Researcher: The target is a DUF7793 domain-containing protein from Bacteroidota, possibly one domain of it, and the binder is a 68-residue minibinder.

Target: MSHTIIFPNAKFWVDDEEEVLYCKFKNCKSYRKLEVPRVMEYIDVILEVTNKTPMPFIIDLRNTKGRFEHKAAKLFATHPDLHKIKQFEAFVINNIGMKLLILTYKRLYDPYTPFKIFSSQTAALEYCLKTQIKLYAIN

Starting binder: EDEEEISLDSALDRLVRLIRRFMRRYADDDADFEIEFEVEDGDELVIYLSFKDDNNEVVTFEFYFRLQ

Folding the sequences together gives this model.
């Protein structure tokens, strides 16, 4: 049984079998931006549902306007406990503007965490599974 | 001429340098600046750079970034 925590604009859960964190964001109102207090709540929940276990993050941004402020982005990118468990980030998007936003965010705030951009959760999950298989093949 | 990813990398690098210069120039310990990011129309990144001048008045610059 999956452990899922739901906010009005976000849903977080871990896949019991594959140890992958899913983050699904929804922000349809252009005037409402992601702020520091909300990011702190999301980080607490992420640490809880993952039990601070390192794993891939699938971050679904297909239903968001992509609005945030500098301090919120910096906190999400550099929080020490979160940084330790982000093995890599698989972003799921459906428009070029979000691609530009992600590429700017990664260069500006978190140039070190590996990431890739996908157009579907299925493609993102397939990539996560391939990466985990390669880790098992290390000897 | 096949330079699509190199051209994008160069444009993003210039954008990030501009934002970093803004942060260095106007950022003090008491957070006298703001930066906001927004995607418009699914294809445009808008960046709002705000700071307080010597008269404690807010000045805002808007930058628009889009792939052609």
């Amino acid at each position: 049984m999956s452990h899922t925590i739901i906010f009005p604009n976000a849903k977080f859960w871990v896949d019991d079998e594959e140890e992958v964190l899913y983050c699904k964001f929804k922000n349809c109102k252009s005037y409402r931006k992601l702020e520091v207090p909300r990011v702190m709540e999301y980080i607490d929940v992420i640490l809880e549902v993952t039990n601070k276990t390192p794993m891939p993050f699938i971050i679904d941004l297909r239903n968001t306007k992509g609005r945030f402020e500098h301090k919120a982005a910096k906190l999400f990118a550099t929080h020490p406990d979160l940084h330790k468990i982000k093995q890599f980030e698989a972003f799921v998007i459906n428009n070029i503007g979000m691609k530009l936003l992600i590429l700017t965010y990664k260069r500006l705030y978190d140039p070190y965490t590996p990431f890739k951009i996908f157009s579907s959760q299925t493609a993102a999950l397939e990539y996560c599974l391939k990466t985990q298989i390669k880790l098992y093949a290390i000897n | 001429e096949d330079e699509e990813e190199i051209s994008l990398d160069s444009a993003l690098d210039r954008l990030v340098r501009l934002i970093r210069r803004f942060m260095r120039r106007y950022a003090d310990d008491d957070a006298d600046f703001e930066i906001e990011f927004e995607v418009e129309d699914g294809d445009e990144l808008v960046i709002y750079l705000s700071f307080k001048d010597d008269n404690n008045e807010v000045v805002t610059f808007e930058f628009y970034f889009r792939l052609q």

What is the site like?

Modeller: It includes a target strand, Arg67 to Glu69, followed by His70, and a largely hydrophobic helix spanning Ile96 to Tyr109. The binder pairs its first strand with that strand and rests its first helix against that helix. Every structure here, and every gain, loss or lack of change, is a computed estimate rather than a measurement.

Researcher: Take D13E+I35Q+E38Y. Binder Asp13 grazes target Arg107, Ile35 packs and pairs backbones with target His70, and Glu38 lies against target Arg67.

Modeller: This mutant is a far poorer predicted binder, with no reliable pose. Polar glutamine may suit position 35 badly, but the mutations cannot be separated.

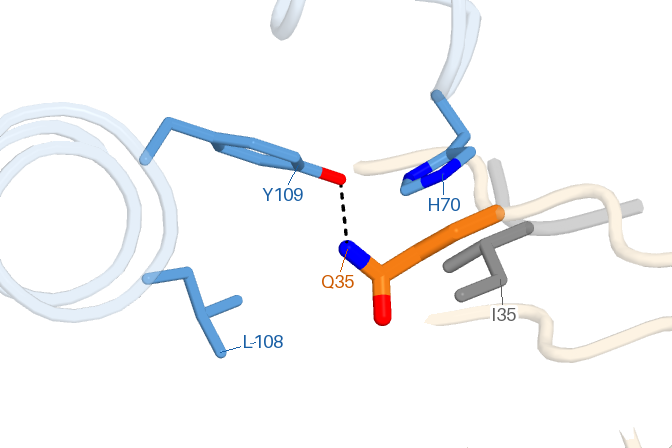
I35Q near target His70, Leu108 and Tyr109, with the old side chain gray, the new one orange and target residues blue. These views use one predicted model apiece and draw its polar contacts as dashes; a bond that most other predictions lack is treated as absent in the text.

Researcher: What about R20M+F33I+E34Y? Binder Arg20 hydrogen-bonds to target Arg107's backbone, Phe33 rests on target His70, and Glu34 sits near like-charged target Glu69.

Modeller: It underperforms in silico. Met20 meets target Leu108 and Tyr34 reaches target Lys33 and Glu69, but Ile33 only brushes His70. Losing the aromatic contact and Arg20's hydrogen bond may outweigh the new packing.

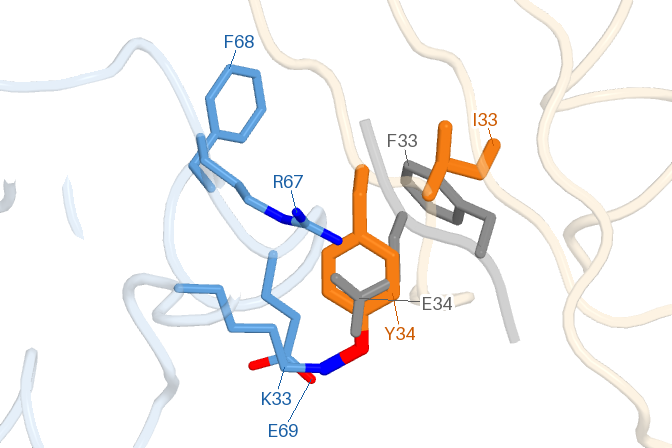
E34Y and F33I beside target Lys33, Arg67 and Glu69.

Researcher: And E36N+F65L? Binder Glu36 forms salt bridges with target Lys33 and Arg67, while Phe65 touches target Leu100.

Modeller: Predicted binding is worse. Leu65 still touches Leu100, but Asn36 keeps only a hydrogen bond to Lys33. The lost charge pairing is a plausible cause.

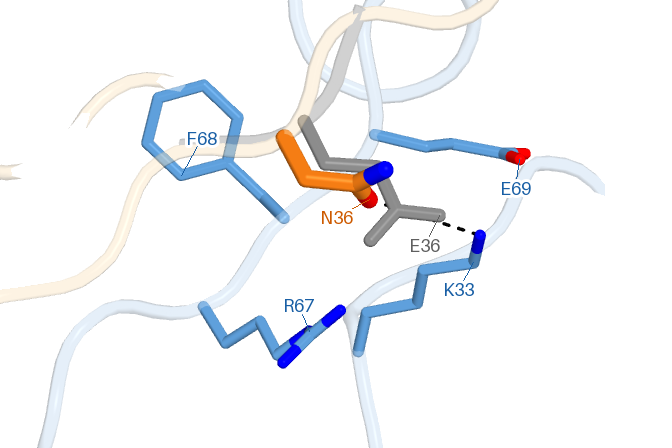
E36N with target Lys33, Arg67 and Glu69.

Researcher: In R20Q+F37W, binder Arg20 again gives up its bond to Arg107. Phe37 pairs backbones with target Phe68 and packs on it, Leu108 and Tyr109.

Modeller: That is a poorer predicted binder. Gln20 touches Leu108, and the pose shifts, putting Trp37 against target Asn95, Gly97, Met98 and Leu101. Backbone pairing with Phe68 and His70 is lost at positions 37 and 35, perhaps because tryptophan is too bulky for the original seat.

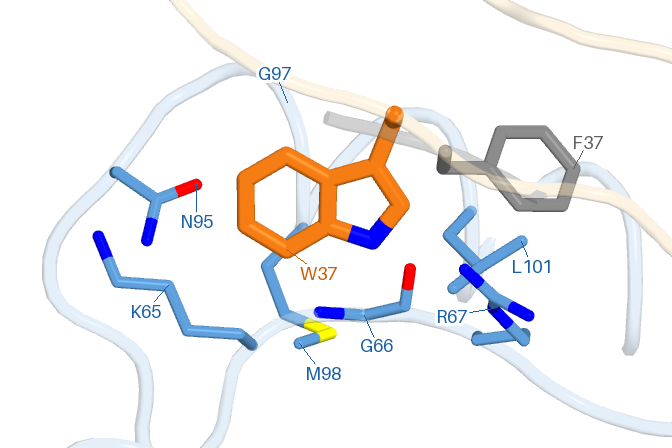
F37W among target Asn95, Gly97, Met98 and Leu101.

Researcher: How does R20D+G42I+D43S fare? Besides binder Arg20, it replaces Gly42, whose backbone bonds to target Ile96 and Gly97, and Asp43, which skims the same spot.

Modeller: It underperforms badly in silico, and no dependable pose emerges. The loop may need glycine's flexibility, though that is not isolated.

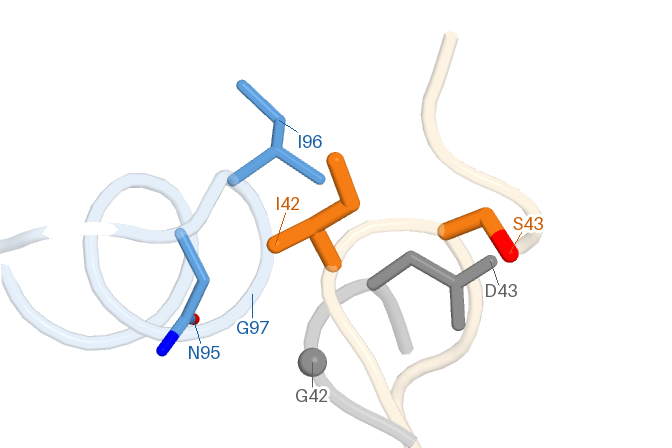
G42I and D43S near target Asn95, Ile96 and Gly97.

Researcher: Consider L15F+E38K. Binder Leu15 hardly reaches target Thr104, and Glu38 lies on target Arg67.

Modeller: The mutant is predicted to bind worse. Phe15 packs on Thr104, but Lys38 finds no lasting partner, and the shifted binder loses Ile35's pairing with His70. Repulsion between lysine and Arg67 could contribute.

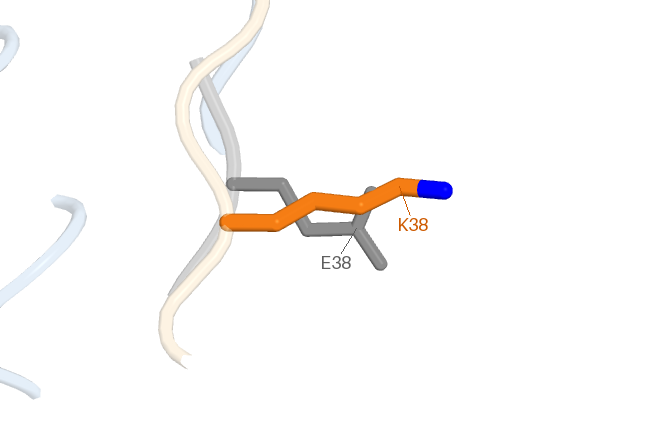
E38K, with no target residue close enough to draw.

Researcher: What of I35L+F37I+V39D? Binder Ile35 pairs with target His70 and Phe37 with target Phe68, while Val39 touches target Gly97, Met98 and Leu101.

Modeller: It outperforms the start in silico and becomes the current lead. The strand slides by two residues: binder Phe33 now pairs with His70, Leu35 with Phe68, and Ile37 with target Gly66. Leu35 and Ile37 both pack on Leu101, and Asp39 hydrogen-bonds to the backbone of target Ile96 and Gly97. This register probably seats aliphatic side chains against the helix while offering a polar one to its exposed start.

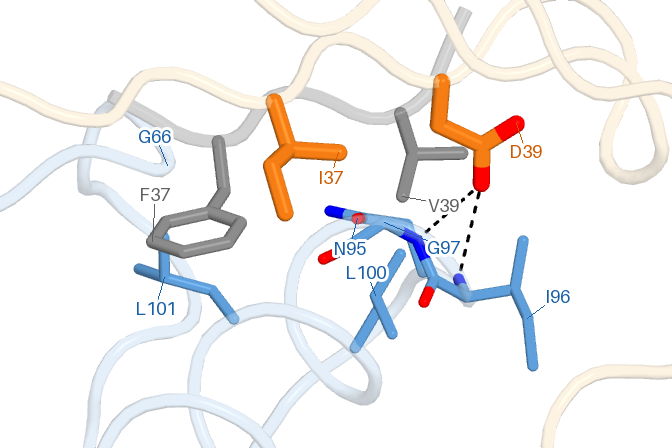
F37I and V39D with target Gly66, Ile96, Gly97 and Leu101.

Researcher: From there, take V16D+F33N+D39L. Binder Val16 lies on target Arg107, Phe33 on His70, and Asp39 bonds to the start of the target helix.

Modeller: Predicted binding is far worse, without a trustworthy pose. Any of these could matter: two hydrophobic side chains turn polar, and leucine's side chain cannot hydrogen-bond.

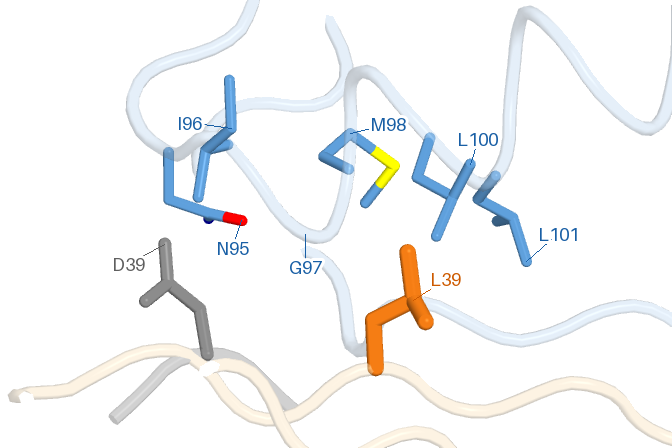
D39L beside target Asn95, Ile96 and Gly97.

Researcher: And M23L+D39N? Binder Met23 touches target His70, and Asp39 packs on target Asn95 alongside its hydrogen bonds.

Modeller: This is a better predicted binder, so both mutations join the current lead. Leu23 still touches His70, and Asn39 keeps Asn95 and the Gly97 bond, suggesting that no charge is needed there. Binder Ala11 gains target Leu100 and Phe33 gains target Phe68, but neither mutation can be credited alone.

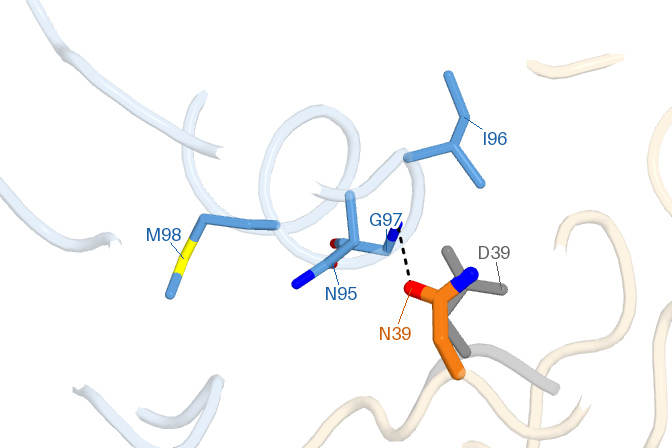
D39N with target Asn95, Ile96 and Gly97.

Researcher: What does F33H+E34K do? Binder Phe33 packs on target Phe68 and His70, and Glu34 now forms a salt bridge with target Arg67.

Modeller: The mutant falls far below the current lead in silico and has no reliable pose. Histidine is less hydrophobic, and lysine would put a positive charge beside Arg67; either may hurt.

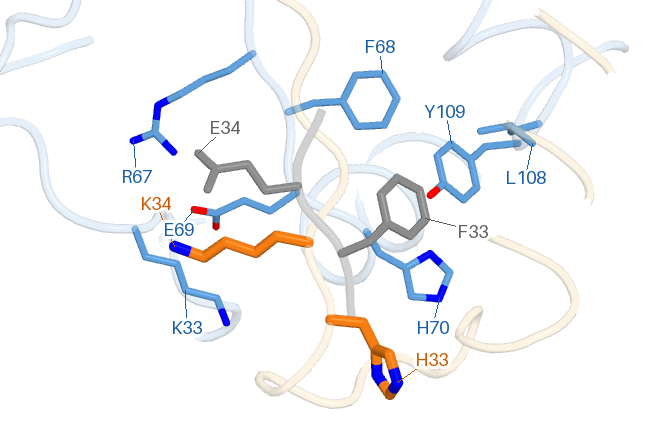
E34K and F33H near target Arg67, Phe68 and His70.

Researcher: In D28P+L35F+D43A, binder Asp28 and Asp43 only skim target His70 and Ile96, respectively. Leu35 sits against target Phe68, Leu101 and Thr104.

Modeller: It is predicted to bind much worse, and its pose is uncertain. Phenylalanine may crowd Leu35's space, or proline may distort the binder's loop.

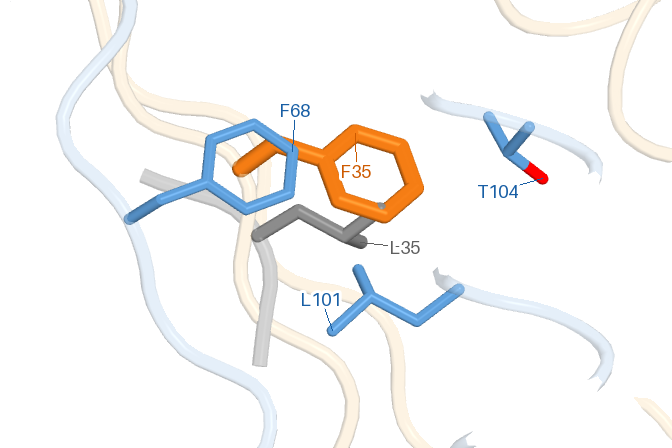
L35F among target Phe68, Leu101 and Thr104.

Researcher: How about E34Q+D43S+L45S? Binder Glu34 is salt-bridged to target Arg67, Asp43 grazes Ile96, and Leu45 packs on target Gly97.

Modeller: That is a much poorer predicted binder. Gln34 still hydrogen-bonds to Arg67 and Ser43 still grazes Ile96, but Ser45 scarcely reaches Gly97. Binder Phe33 and Leu35 lose their backbone pairing, possibly because Leu45 helps support the sheet.

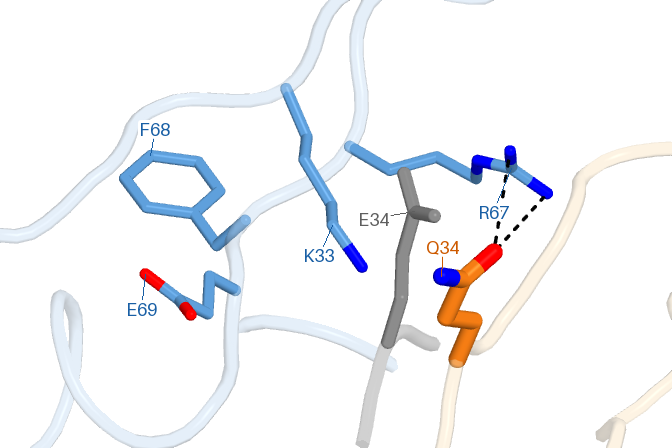
E34Q with target Lys33, Arg67 and Glu69.

Researcher: Take L12E+F33N. Binder Leu12 nestles among target Leu100, Leu103, Thr104 and Arg107, and Phe33 covers target Phe68 and His70.

Modeller: It underperforms by a wide margin in silico. In a shifted pose, Glu12 keeps Leu103 and forms a salt bridge with Arg107, while Asn33 loses steady contact. The charge pair apparently cannot replace the hydrophobic packing.

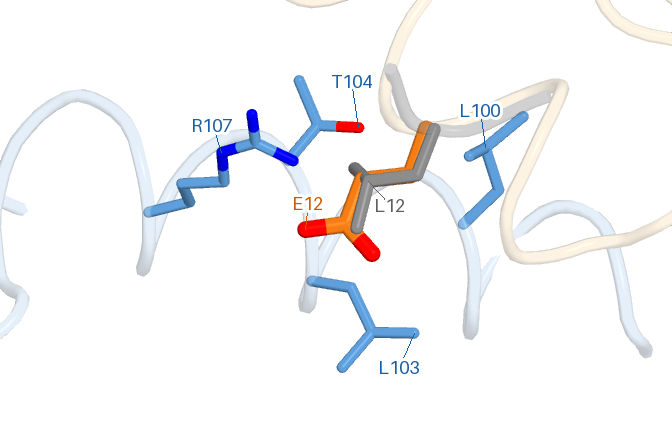
L12E beside target Leu100, Leu103, Thr104 and Arg107.

Researcher: And L12S+I19S, which changes the same binder leucine plus Ile19, resting on target Leu108?

Modeller: Predicted binding is far worse. Ser19 still touches Leu108, and Ser12 hydrogen-bonds to Thr104 and Arg107 but leaves Leu100 and Leu103. Serine is probably too small and polar to cover them.

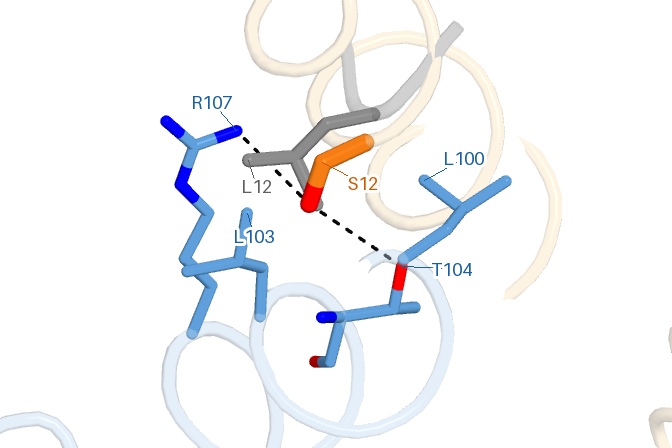
L12S with target Leu100, Leu103, Thr104 and Arg107.

Researcher: What about L12I+L15E? Binder Leu15 now shares target Leu100 with Leu12.

Modeller: This mutant is a far poorer predicted binder. It adopts a different pose, with Glu15 salt-bridged to Arg107 and Ile12 making no stable contact. A charge may be unwelcome against Leu100, so isoleucine is not necessarily the cause.

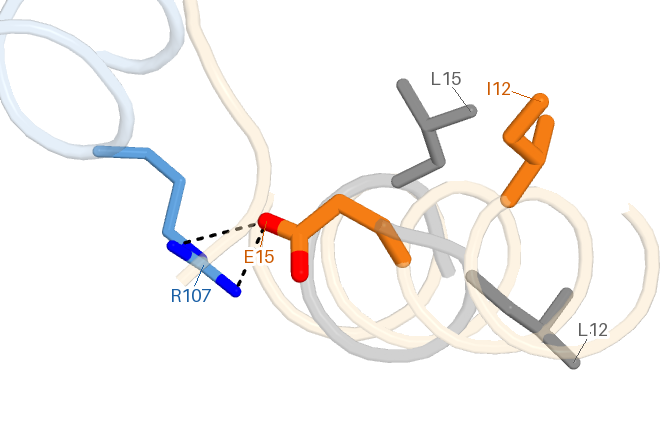
L12I and L15E with target Arg107.

Researcher: Consider E34T+D54K. Binder Glu34 has its salt bridge to target Arg67, and Asp54 has no regular target partner.

Modeller: It outperforms the current lead in silico and replaces it. Thr34 packs on target Arg67 and Glu69, while Lys54 makes no steady contact. Binder Asp30 and Asp32 gain hydrogen bonds to target Lys71 and His70, respectively, though Ile19, Arg20 and Leu23 lose their contacts. Threonine's preference for strands may help, but the contacts do not settle the cause.

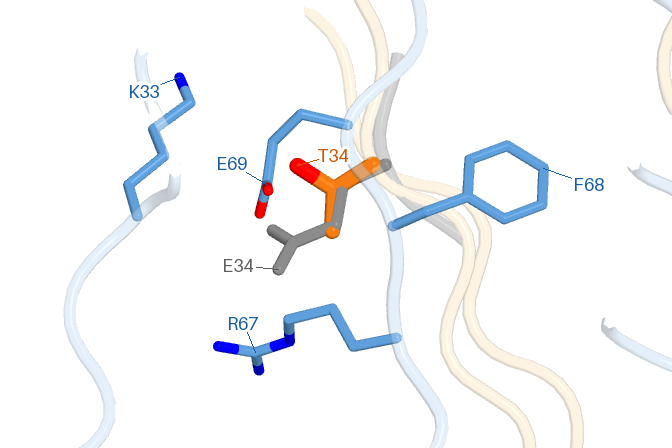
E34T beside target Arg67, Phe68 and Glu69.

Researcher: Which design is best overall?

Modeller: That one, carrying M23L+E34T+I35L+F37I+D39N+D54K. It is predicted to bind far better than the start, with a confidently modelled interface.

Final binder: EDEEEISLDSALDRLVRLIRRFLRRYADDDADFTLEIENEDGDELVIYLSFKDKNNEVVTFEFYFRLQ

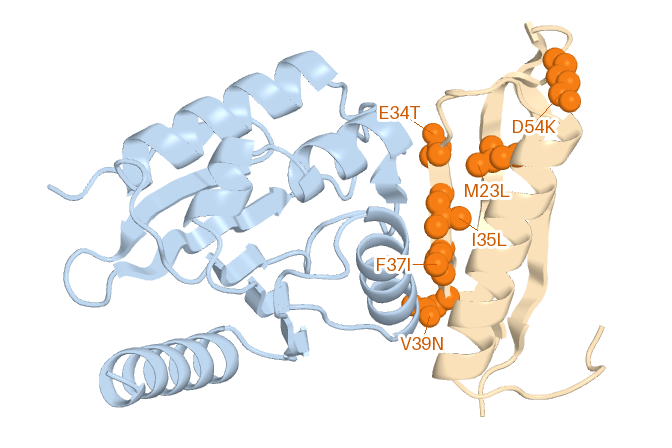
The final complex, with the target pale blue, the binder pale orange and side chains that differ from the start as orange spheres.

Researcher: So what does this target want from a binder?

Modeller: The predictions favor a strand that pairs binder positions 33, 35 and 37 with target His70, Phe68 and Gly66. The preferred side chains are phenylalanine at 33 and medium aliphatics at 35 and 37, packed toward target Leu101. Between them, binder Thr34 and an acidic residue at 36 face target Arg67. A small polar residue at binder position 39 meets the start of the target helix, with Leu45 packing nearby. On the binder's helix, leucines at 8, 12 and 15 cover target Leu100 and its neighbours.

The predictions disfavor polar replacements at binder positions 12, 15, 33 and 45, bulkier aromatics at 35 and 37, and lysine near target Arg67. Since the mutations come in groups, these are tendencies, but new salt bridges or hydrogen bonds to target Arg107 do not rescue mutants that give up the hydrophobic packing beside it.